Interviewer: This site sets greasy side chains among lysine, arginine and glutamate, so a binder has to cover a nonpolar patch without stranding the charges around it. The target is a two-component system response regulator from an Acidobacteriota bacterium, possibly a single domain of it.

Target: MALMPGKAKILVIDDDDKALGIARRQLEAAGYDVITSESALKLPVIVQREKPDLVLLDVEMPALRGEHVLELSKMFDFLRNIPIVLHSAKSDEELQALVAKSSARGYIRKTANHLAFIQQIEKYVLDSTQGGA

Starting antibody Fv: VH: EVQLQESGPSLVKPSQTLSLTCSVTGDSVSSGDWSWIRKFPGNKLEYMGYIFDSGSIDYHPSLKSRISITRDTSKNQYYLQLNSVTTEDTATYYCASMTNLVWGAGTTVTVSS VL: DIVLTQSPATLSVTPGDSVSLSCRASQSVIFYLHWYQQKSHESPRLLIKYASSLASGIPSRFSGSGSGTDFTLSINSVETEDFGMYFCQQSISFPLTFGGGTKLEIK

Predicted starting complex, target first:
């Protein structure tokens, strides 16, 4: 059963409770099923159990480095083609470099307004569901 | 700071259900990840199951047909039920916080006629 | 299932010796590898989390290293309280799995 774009499952990882709450409210208002976690360290087992359509990952968490994101990206692509999208206040220049280094699918800046945020999420979710065979 | 204590029977007959309780102090059972793990004679450790703070559960595939993990937030406890036990289920049973990687003291259960 | 193979099965040493214990995973666990100590009649005690992070209250003579498939627990200058069983555990994939253990015993 293919998920409708507005019913896809999004996993949001951020150690800032306020950021998690904001993201959850925005995504739920757009019709997404949302899972949140304060810890990137549980990411592999959460993905395996919950099978999200997209992972929105805060890159300012000290436990995860770019090389670890790369290995996680390979694992999730192999399992279900689940994109990791970086979520950060860093500049576009910094995030483009990190995407290249980590093979993340892309990024969304935390400075994006609500409409821009949801539009970018919709784009990445559609790419994930259309790319999955 | 988080502490876990297992309780339940030390002797269970074959074909019966093993029921254990994990009492948690120093943390809320609803805000962390929790597991049941057992150690067989001979020091072999086996993961049994995992309950996320969300309430989602994973069971070891070999136990999936006869295991149940539940929790009670008002008592700050979580539980193991293992149906249709055999002598091969004789082990020391541990509850554990998977957030803090802290284990309870363990309780030895013997399955015997 | 990810198999964790610990070696050696038994390690006999004199207090003051420095030792290394090995844990090898059948496939990459990245850094999702933890080390525990279990003394007789006690519950497992976390030593190292996430390959190299020393757990709270653990003496600095313990250290962990490795990533991917090969991991090492090092004890610099073994003390008499260090004798017991040591287990590795991976948390990257369900089912979670443990190594078979290394027994550290007095020579």
């Amino acid at each position: 059963m293919a998920l409708m774009p507005g019913k896809a499952k999004i996993l949001v990882i951020d150690d800032d409770d306020k950021a998690l709450g904001i993201a959850r409210r925005q995504l739920e208002a757009a019709g997404y099923d949302v899972i949140t976690s304060e810890s990137a360290l549980k990411l592999p087992v959460i993905v395996q159990r919950e099978k999200p359509d997209l992972v929105l990952l805060d890159v300012e968490m000290p436990a995860l480095r770019g090389e670890h994101v790369l290995e996680l990206s390979k694992m999730f692509d192999f399992l279900r083609n689940i994109p990791i999208v970086l979520h950060s206040a860093k500049s576009d220049e910094e995030l483009q470099a990190l995407v290249a280094k980590s093979s993340a699918r892309g990024y969304i800046r935390k400075t994006a307004n609500h409409l821009a945020f949801i539009q970018q999420i919709e784009k990445y979710v559609l790419d994930s569901t259309q790319g999955g065979a | 700071e988080v502490q876990l204590q297992e309780s339940g029977p030390s002797l269970v007959k074959p074909s019966q259900t093993l029921s254990l309780t994990c009492s948690v102090t120093g943390d809320s059972v609803s805000s962390g990840d929790w597991s049941w793990i057992r150690k067989f004679p001979g020091n072999k450790l086996e993961y049994m199951g995992y309950i996320f703070d969300s309430g989602s559960i994973d069971y070891h595939p070999s136990l999936k047909s006869r295991i149940s993990i539940t929790r009670d937030t008002s008592k700050n406890q979580y539980y193991l039920q293992l149906n249709s036990v055999t002598t091969e289920d004789t082990a020391t049973y541990y509850c554990a916080s998977m957030t803090n990687l802290v284990w309870g003291a363990g309780t030895t259960v013997t399955v015997s006629s | 299932d990810i198999v964790l193979t610990q070696s050696p099965a038994t390690l006999s040493v004199t207090p003051g010796d420095s030792v290394s214990l090995s844990c090898r995973a059948s496939q990459s666990v990245i850094f999702y590898l933890h080390w525990y100590q279990q003394k007789s009649h006690e519950s497992p005690r976390l030593l190292i989390k996430y390959a190299s992070s020393l757990a709270s209250g653990i003496p600095s003579r313990f250290s962990g290293s490795g990533s991917g498939t090969d991991f090492t627990l090092s004890i610099n200058s073994v003390e008499t309280e260090d004798f017991g069983m040591y287990f590795c555990q991976q948390s990257i994939s369900f089912p979670l799995t443990f190594g078979g253990g290394t027994k550290l015993e007095i020579k």

Designer: Every structure and outcome here is computed, and none has experimental confirmation. H: and L: mark the binder's heavy and light chains, each numbered sequentially. Residues without a prefix are the target's.

Interviewer: What is the expected outcome of L:Y32F?

Designer: Probably much weaker binding than the start. L:Tyr32 lies against Leu41 and Pro44 and hydrogen-bonds to the Ala40 backbone. Phenylalanine lacks the hydroxyl, which may be why the mutant has no reliable pose.

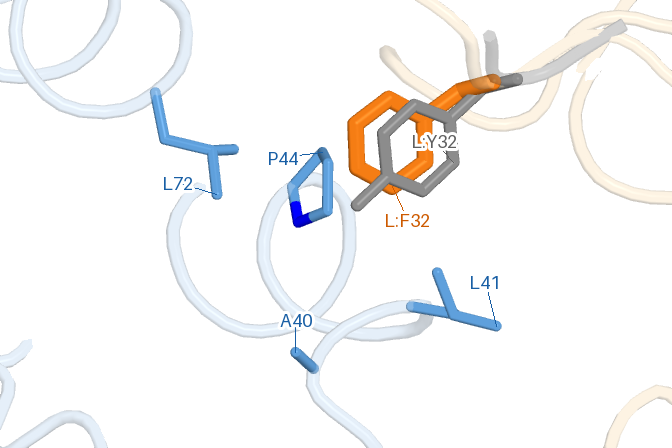
L:Y32F near Ala40, Leu41, Pro44 and Leu72, with the old side chain gray, the new one orange and the target's residues blue. These views use one predicted model apiece and draw its polar contacts as dashes; some don't hold up in repeat predictions, and the text doesn't count them.

Interviewer: How do you rate H:D33K, H:Y50Q and H:I57V together?

Designer: Very harmful to binding, most likely, with no dependable pose. H:Asp33 forms a salt bridge with Lys42, so lysine there plausibly brings repulsion. But H:Tyr50 grazes Val45 and H:Ile57 makes a backbone hydrogen bond with Arg49, so either could share the blame.

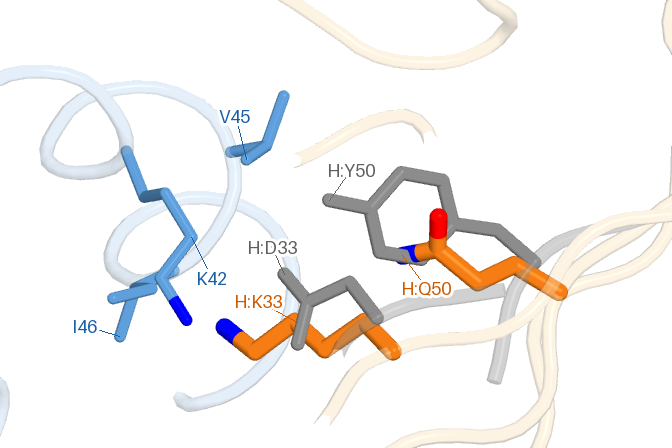
H:D33K and H:Y50Q laid onto the earlier design's pose, near Lys42, Val45 and Ile46.

Interviewer: Are H:Y50T, L:Y50R and L:S91F good or bad news?

Designer: Bad: predicted binding falls steeply, and the placement is uncertain. L:Tyr50 rests on Leu41, an unlikely partner for arginine. H:Tyr50 and L:Ser91 only skim Val45, though shrinking one and enlarging the other could spoil the fit.

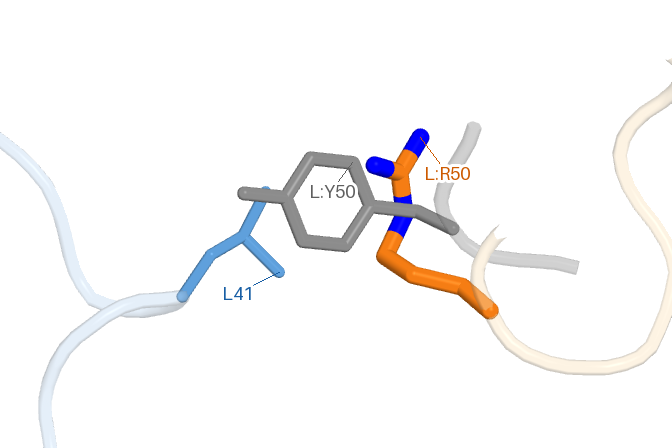
L:Y50R beside Leu41.

Interviewer: What should we expect from H:S54T, L:Y50F and L:F94K?

Designer: Probably far weaker binding, with no settled pose. L:Phe94, in CDR-L3, covers Val45 and Gln48, and lysine would put a charge there, near Arg49. The milder substitutions, beside Glu50 and Leu41 respectively, may also contribute.

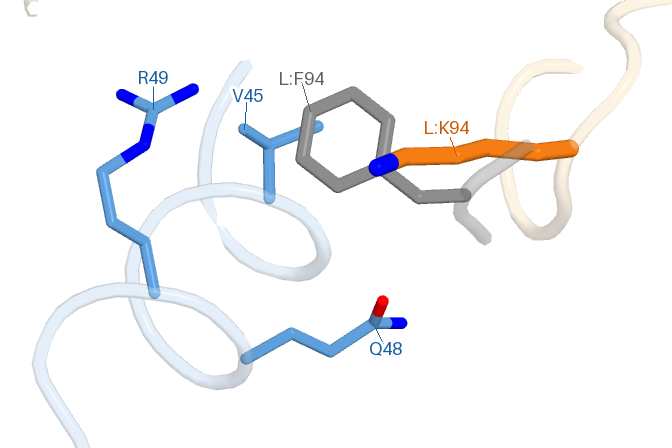
L:F94K near Val45, Gln48 and Arg49.

Interviewer: Your rating for L:F31S?

Designer: Strongly harmful, most likely. L:Phe31, in CDR-L1, sits against Leu41, Leu64 and His68. Serine is presumably too small and polar to cover them, and no trustworthy pose emerges.

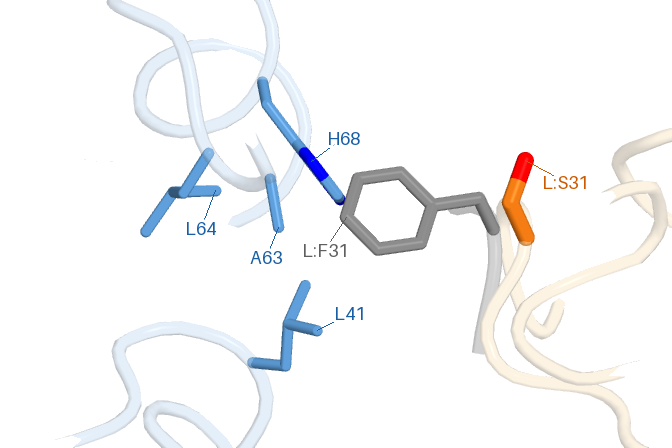
L:F31S near Leu41, Ala63, Leu64 and His68.

Interviewer: Is L:S91T good or bad news?

Designer: Good: predicted binding rises, making this the best design so far. Serine brushes only Val45, while threonine also reaches Leu41 and Pro44, perhaps filling a small gap with its methyl. L:Ile92 gains a backbone hydrogen bond with Gln48, although H:Ser56 loses its bond to Glu50.

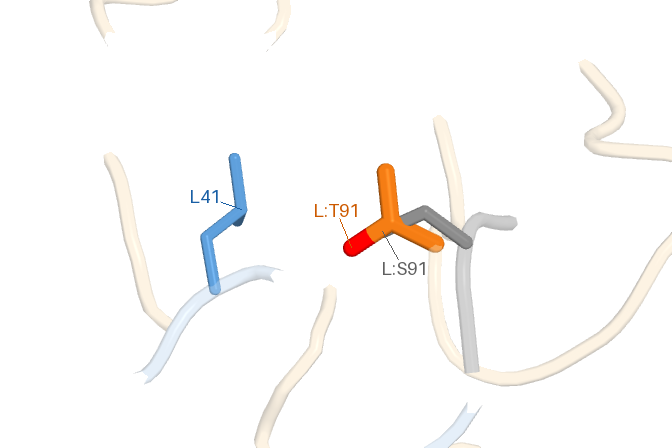
L:S91T beside Leu41.

Interviewer: Building on that, what is expected of H:G32D, H:S54R and L:Y32F?

Designer: Probably diminished binding. H:Arg54 gains a salt bridge to the target's Asp33 and leans on Ile35, while L:Phe32 trades the Ala40 bond for contact with Leu72. H:Asp32 hardly reaches Lys42, which gains a hydrogen bond from H:Thr99 but loses its salt bridge with H:Asp53. That loss may outweigh the gains.

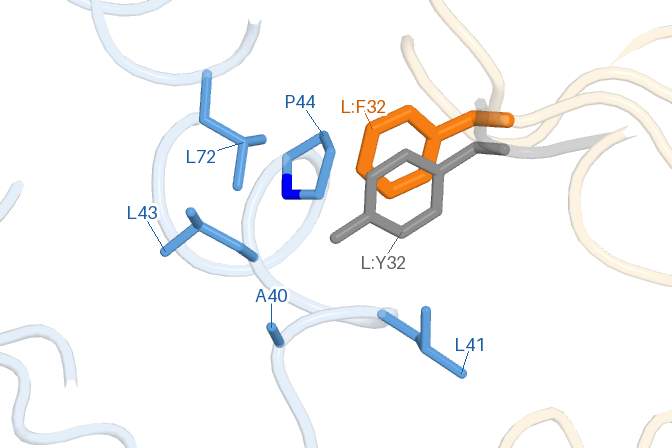
L:Y32F among Ala40, Leu41, Leu43, Pro44 and Leu72.

Interviewer: How would you rate H:T99F, L:T91V and L:I92Q?

Designer: Very harmful, most likely. H:Phe99 gains contact with Lys42, but L:Val91 keeps only a light touch on Val45. L:Gln92 gives up isoleucine's packing against Pro44 and Met75 and the Gln48 bond, suggesting that a polar side chain suits this spot poorly.

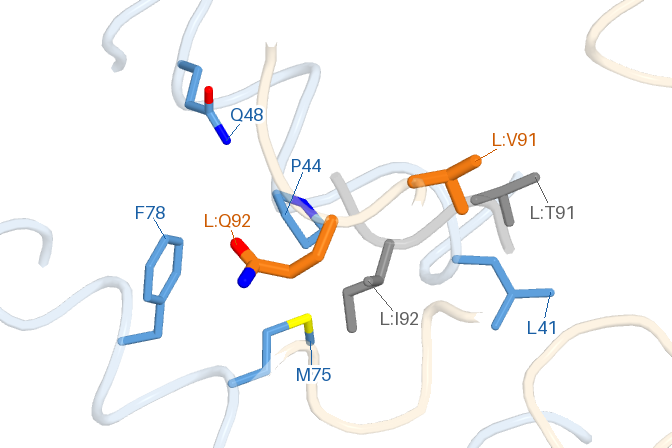
L:I92Q and L:T91V near Leu41, Pro44, Gln48, Met75 and Phe78.

Interviewer: What is the news on H:S54R, L:F31I and L:Y32F?

Designer: Good: modelled binding rises, and this becomes the best design so far. H:Arg54, despite nearby Lys9, pairs with the target's Asp33, bonds to the Val34 backbone and rests on Ile35. L:Ile31 covers Ala63, Leu64 and His68, L:Phe32 takes over Leu72, and L:His34 meets Leu41. Two of these substitutions appeared together in a losing mutant, so having L:F31I, or lacking H:G32D, seems to matter.

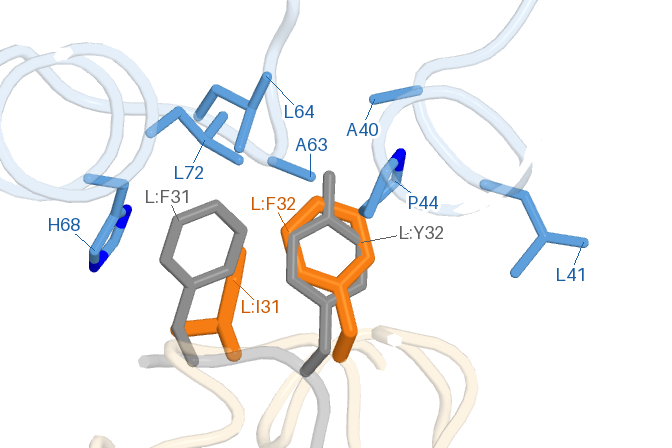
L:Y32F and L:F31I among Ala40, Leu41, Pro44, Ala63, Leu64, His68 and Leu72.

Interviewer: What is the likely outcome of H:D58V, H:L101M and L:F94Y?

Designer: Probably diminished binding. H:Val58 presses closer to Arg49, H:Met101 stays on Leu41, and L:Thr91 gains a bond to the Leu41 backbone. L:Tyr94 keeps Val45 but drops the backbone bond with Gln48. The H:Phe52–Val45, H:Asp53–Lys42 and H:Ile57–Arg49 contacts also go, suggesting a loosened CDR-H2.

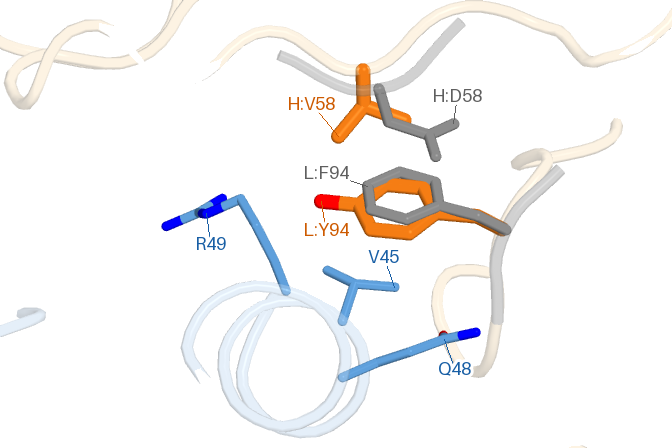
L:F94Y and H:D58V near Val45, Gln48 and Arg49.

Interviewer: Rate H:R54S, L:I30V and L:F94L.

Designer: Severely harmful, most likely. H:Ser54 exchanges arginine's hold on the target's strand for a hydrogen bond to Glu50, and the shorter L:Val30 loses Leu72. L:Leu94 preserves phenylalanine's contacts, but the H:Asp53–Lys42 bridge breaks. Any of these losses could matter.

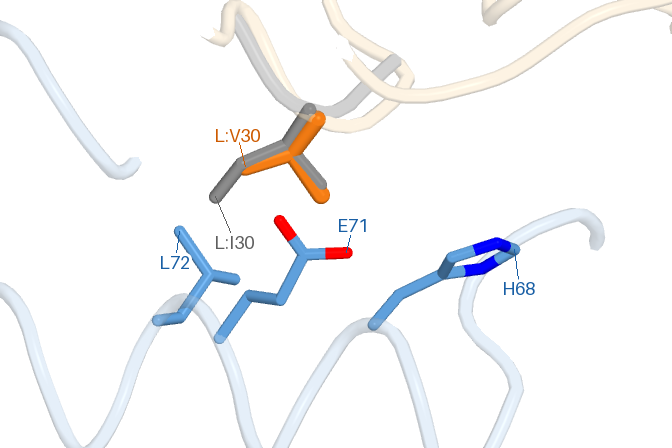
L:I30V near His68, Glu71 and Leu72.

Interviewer: Good or bad news for H:R54N, H:M98R and L:F94Y?

Designer: Bad: predicted binding suffers. H:Asn54 also leaves the strand for Glu50, H:Arg98 swaps a faint Leu41 contact for faint ones with Asp17 and Glu38, and L:Tyr94 only grazes Val45. H:Phe52 moves from Val45 and Arg49 to Ile35, and H:Asp53 from Lys42 to Arg24, so the heavy chain appears to slide.

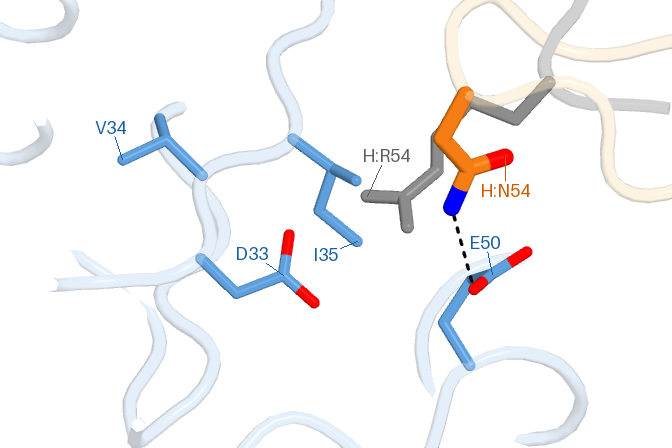
H:R54N near the target's Asp33, Val34, Ile35 and Glu50.

Interviewer: What do you expect of H:S56D, L:S53T and L:I92V?

Designer: Probably improved binding, so this is now the best design so far. H:Asp56 replaces a hydrogen bond to Glu50 with a salt bridge to Arg49, a plausible but unisolated source of the gain. L:Val92 keeps Pro44, releases Met75 and makes the backbone bond with Gln48. L:Thr53, like serine, has no lasting contact.

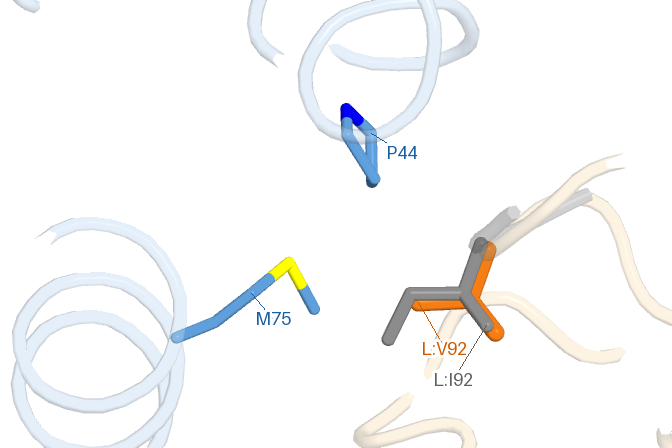
L:I92V near Pro44 and Met75.

Interviewer: And your rating for H:M98Q, L:V29I and L:V92I?

Designer: Harmful, most likely. L:Ile92 recovers Met75, H:Gln98 skims Leu41 and now Lys42, and L:Ile29 remains away from the target. Yet H:Phe52 and H:Asp53 both lose Lys42, and H:Asp56 approaches the like charge of Glu50. The contacts don't reveal which substitution causes this.

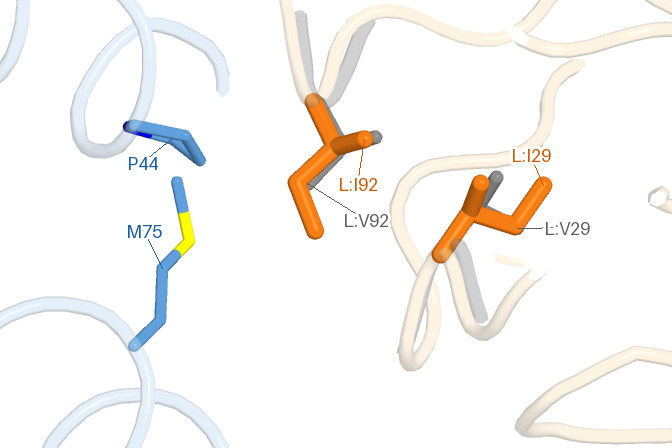
L:V92I and L:V29I, with Pro44 and Met75.

Interviewer: Which design comes out best overall?

Designer: The one carrying H:S54R, H:S56D, L:F31I, L:Y32F, L:S53T, L:S91T and L:I92V. It is predicted to bind far better than the start, with a confidently modelled interface.

Final design: VH: EVQLQESGPSLVKPSQTLSLTCSVTGDSVSSGDWSWIRKFPGNKLEYMGYIFDRGDIDYHPSLKSRISITRDTSKNQYYLQLNSVTTEDTATYYCASMTNLVWGAGTTVTVSS VL: DIVLTQSPATLSVTPGDSVSLSCRASQSVIIFLHWYQQKSHESPRLLIKYASTLASGIPSRFSGSGSGTDFTLSINSVETEDFGMYFCQQTVSFPLTFGGGTKLEIK

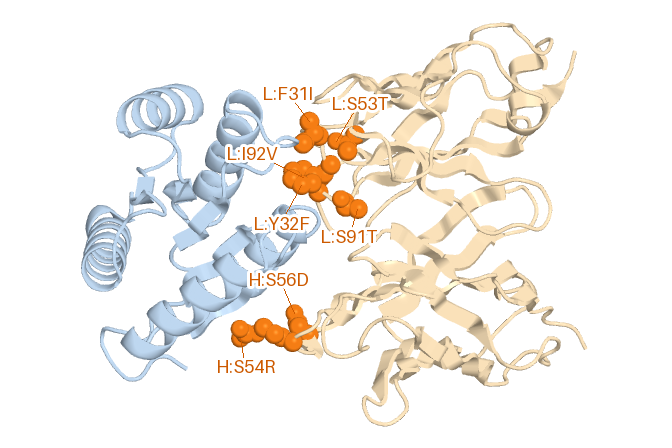
The whole final complex, with the target pale blue, the binder pale orange and side chains that differ from the start as orange spheres.

Interviewer: So what does this target want from a binder?

Designer: The predictions favor nonpolar cover over Leu41, Pro44, Val45, Leu64 and Leu72, supplied by L:Ile30, L:Ile31, L:Phe32, L:Tyr50, L:Val92, L:Phe94, H:Phe52 and H:Leu101, with threonine over serine at L:91. Around that patch they favor matched charges: H:Asp33 and H:Asp53 for Lys42, H:Asp56 and H:Asp58 for Arg49, and H:Arg54 for the target's Asp33.

They disfavor serine at L:31, and removing the L:Tyr32 hydroxyl on its own. Less certainly, since substitutions came in groups, they argue against new charges or polar groups on the patch, replacing L:Phe94, and anything that pulls H:Asp53 off Lys42.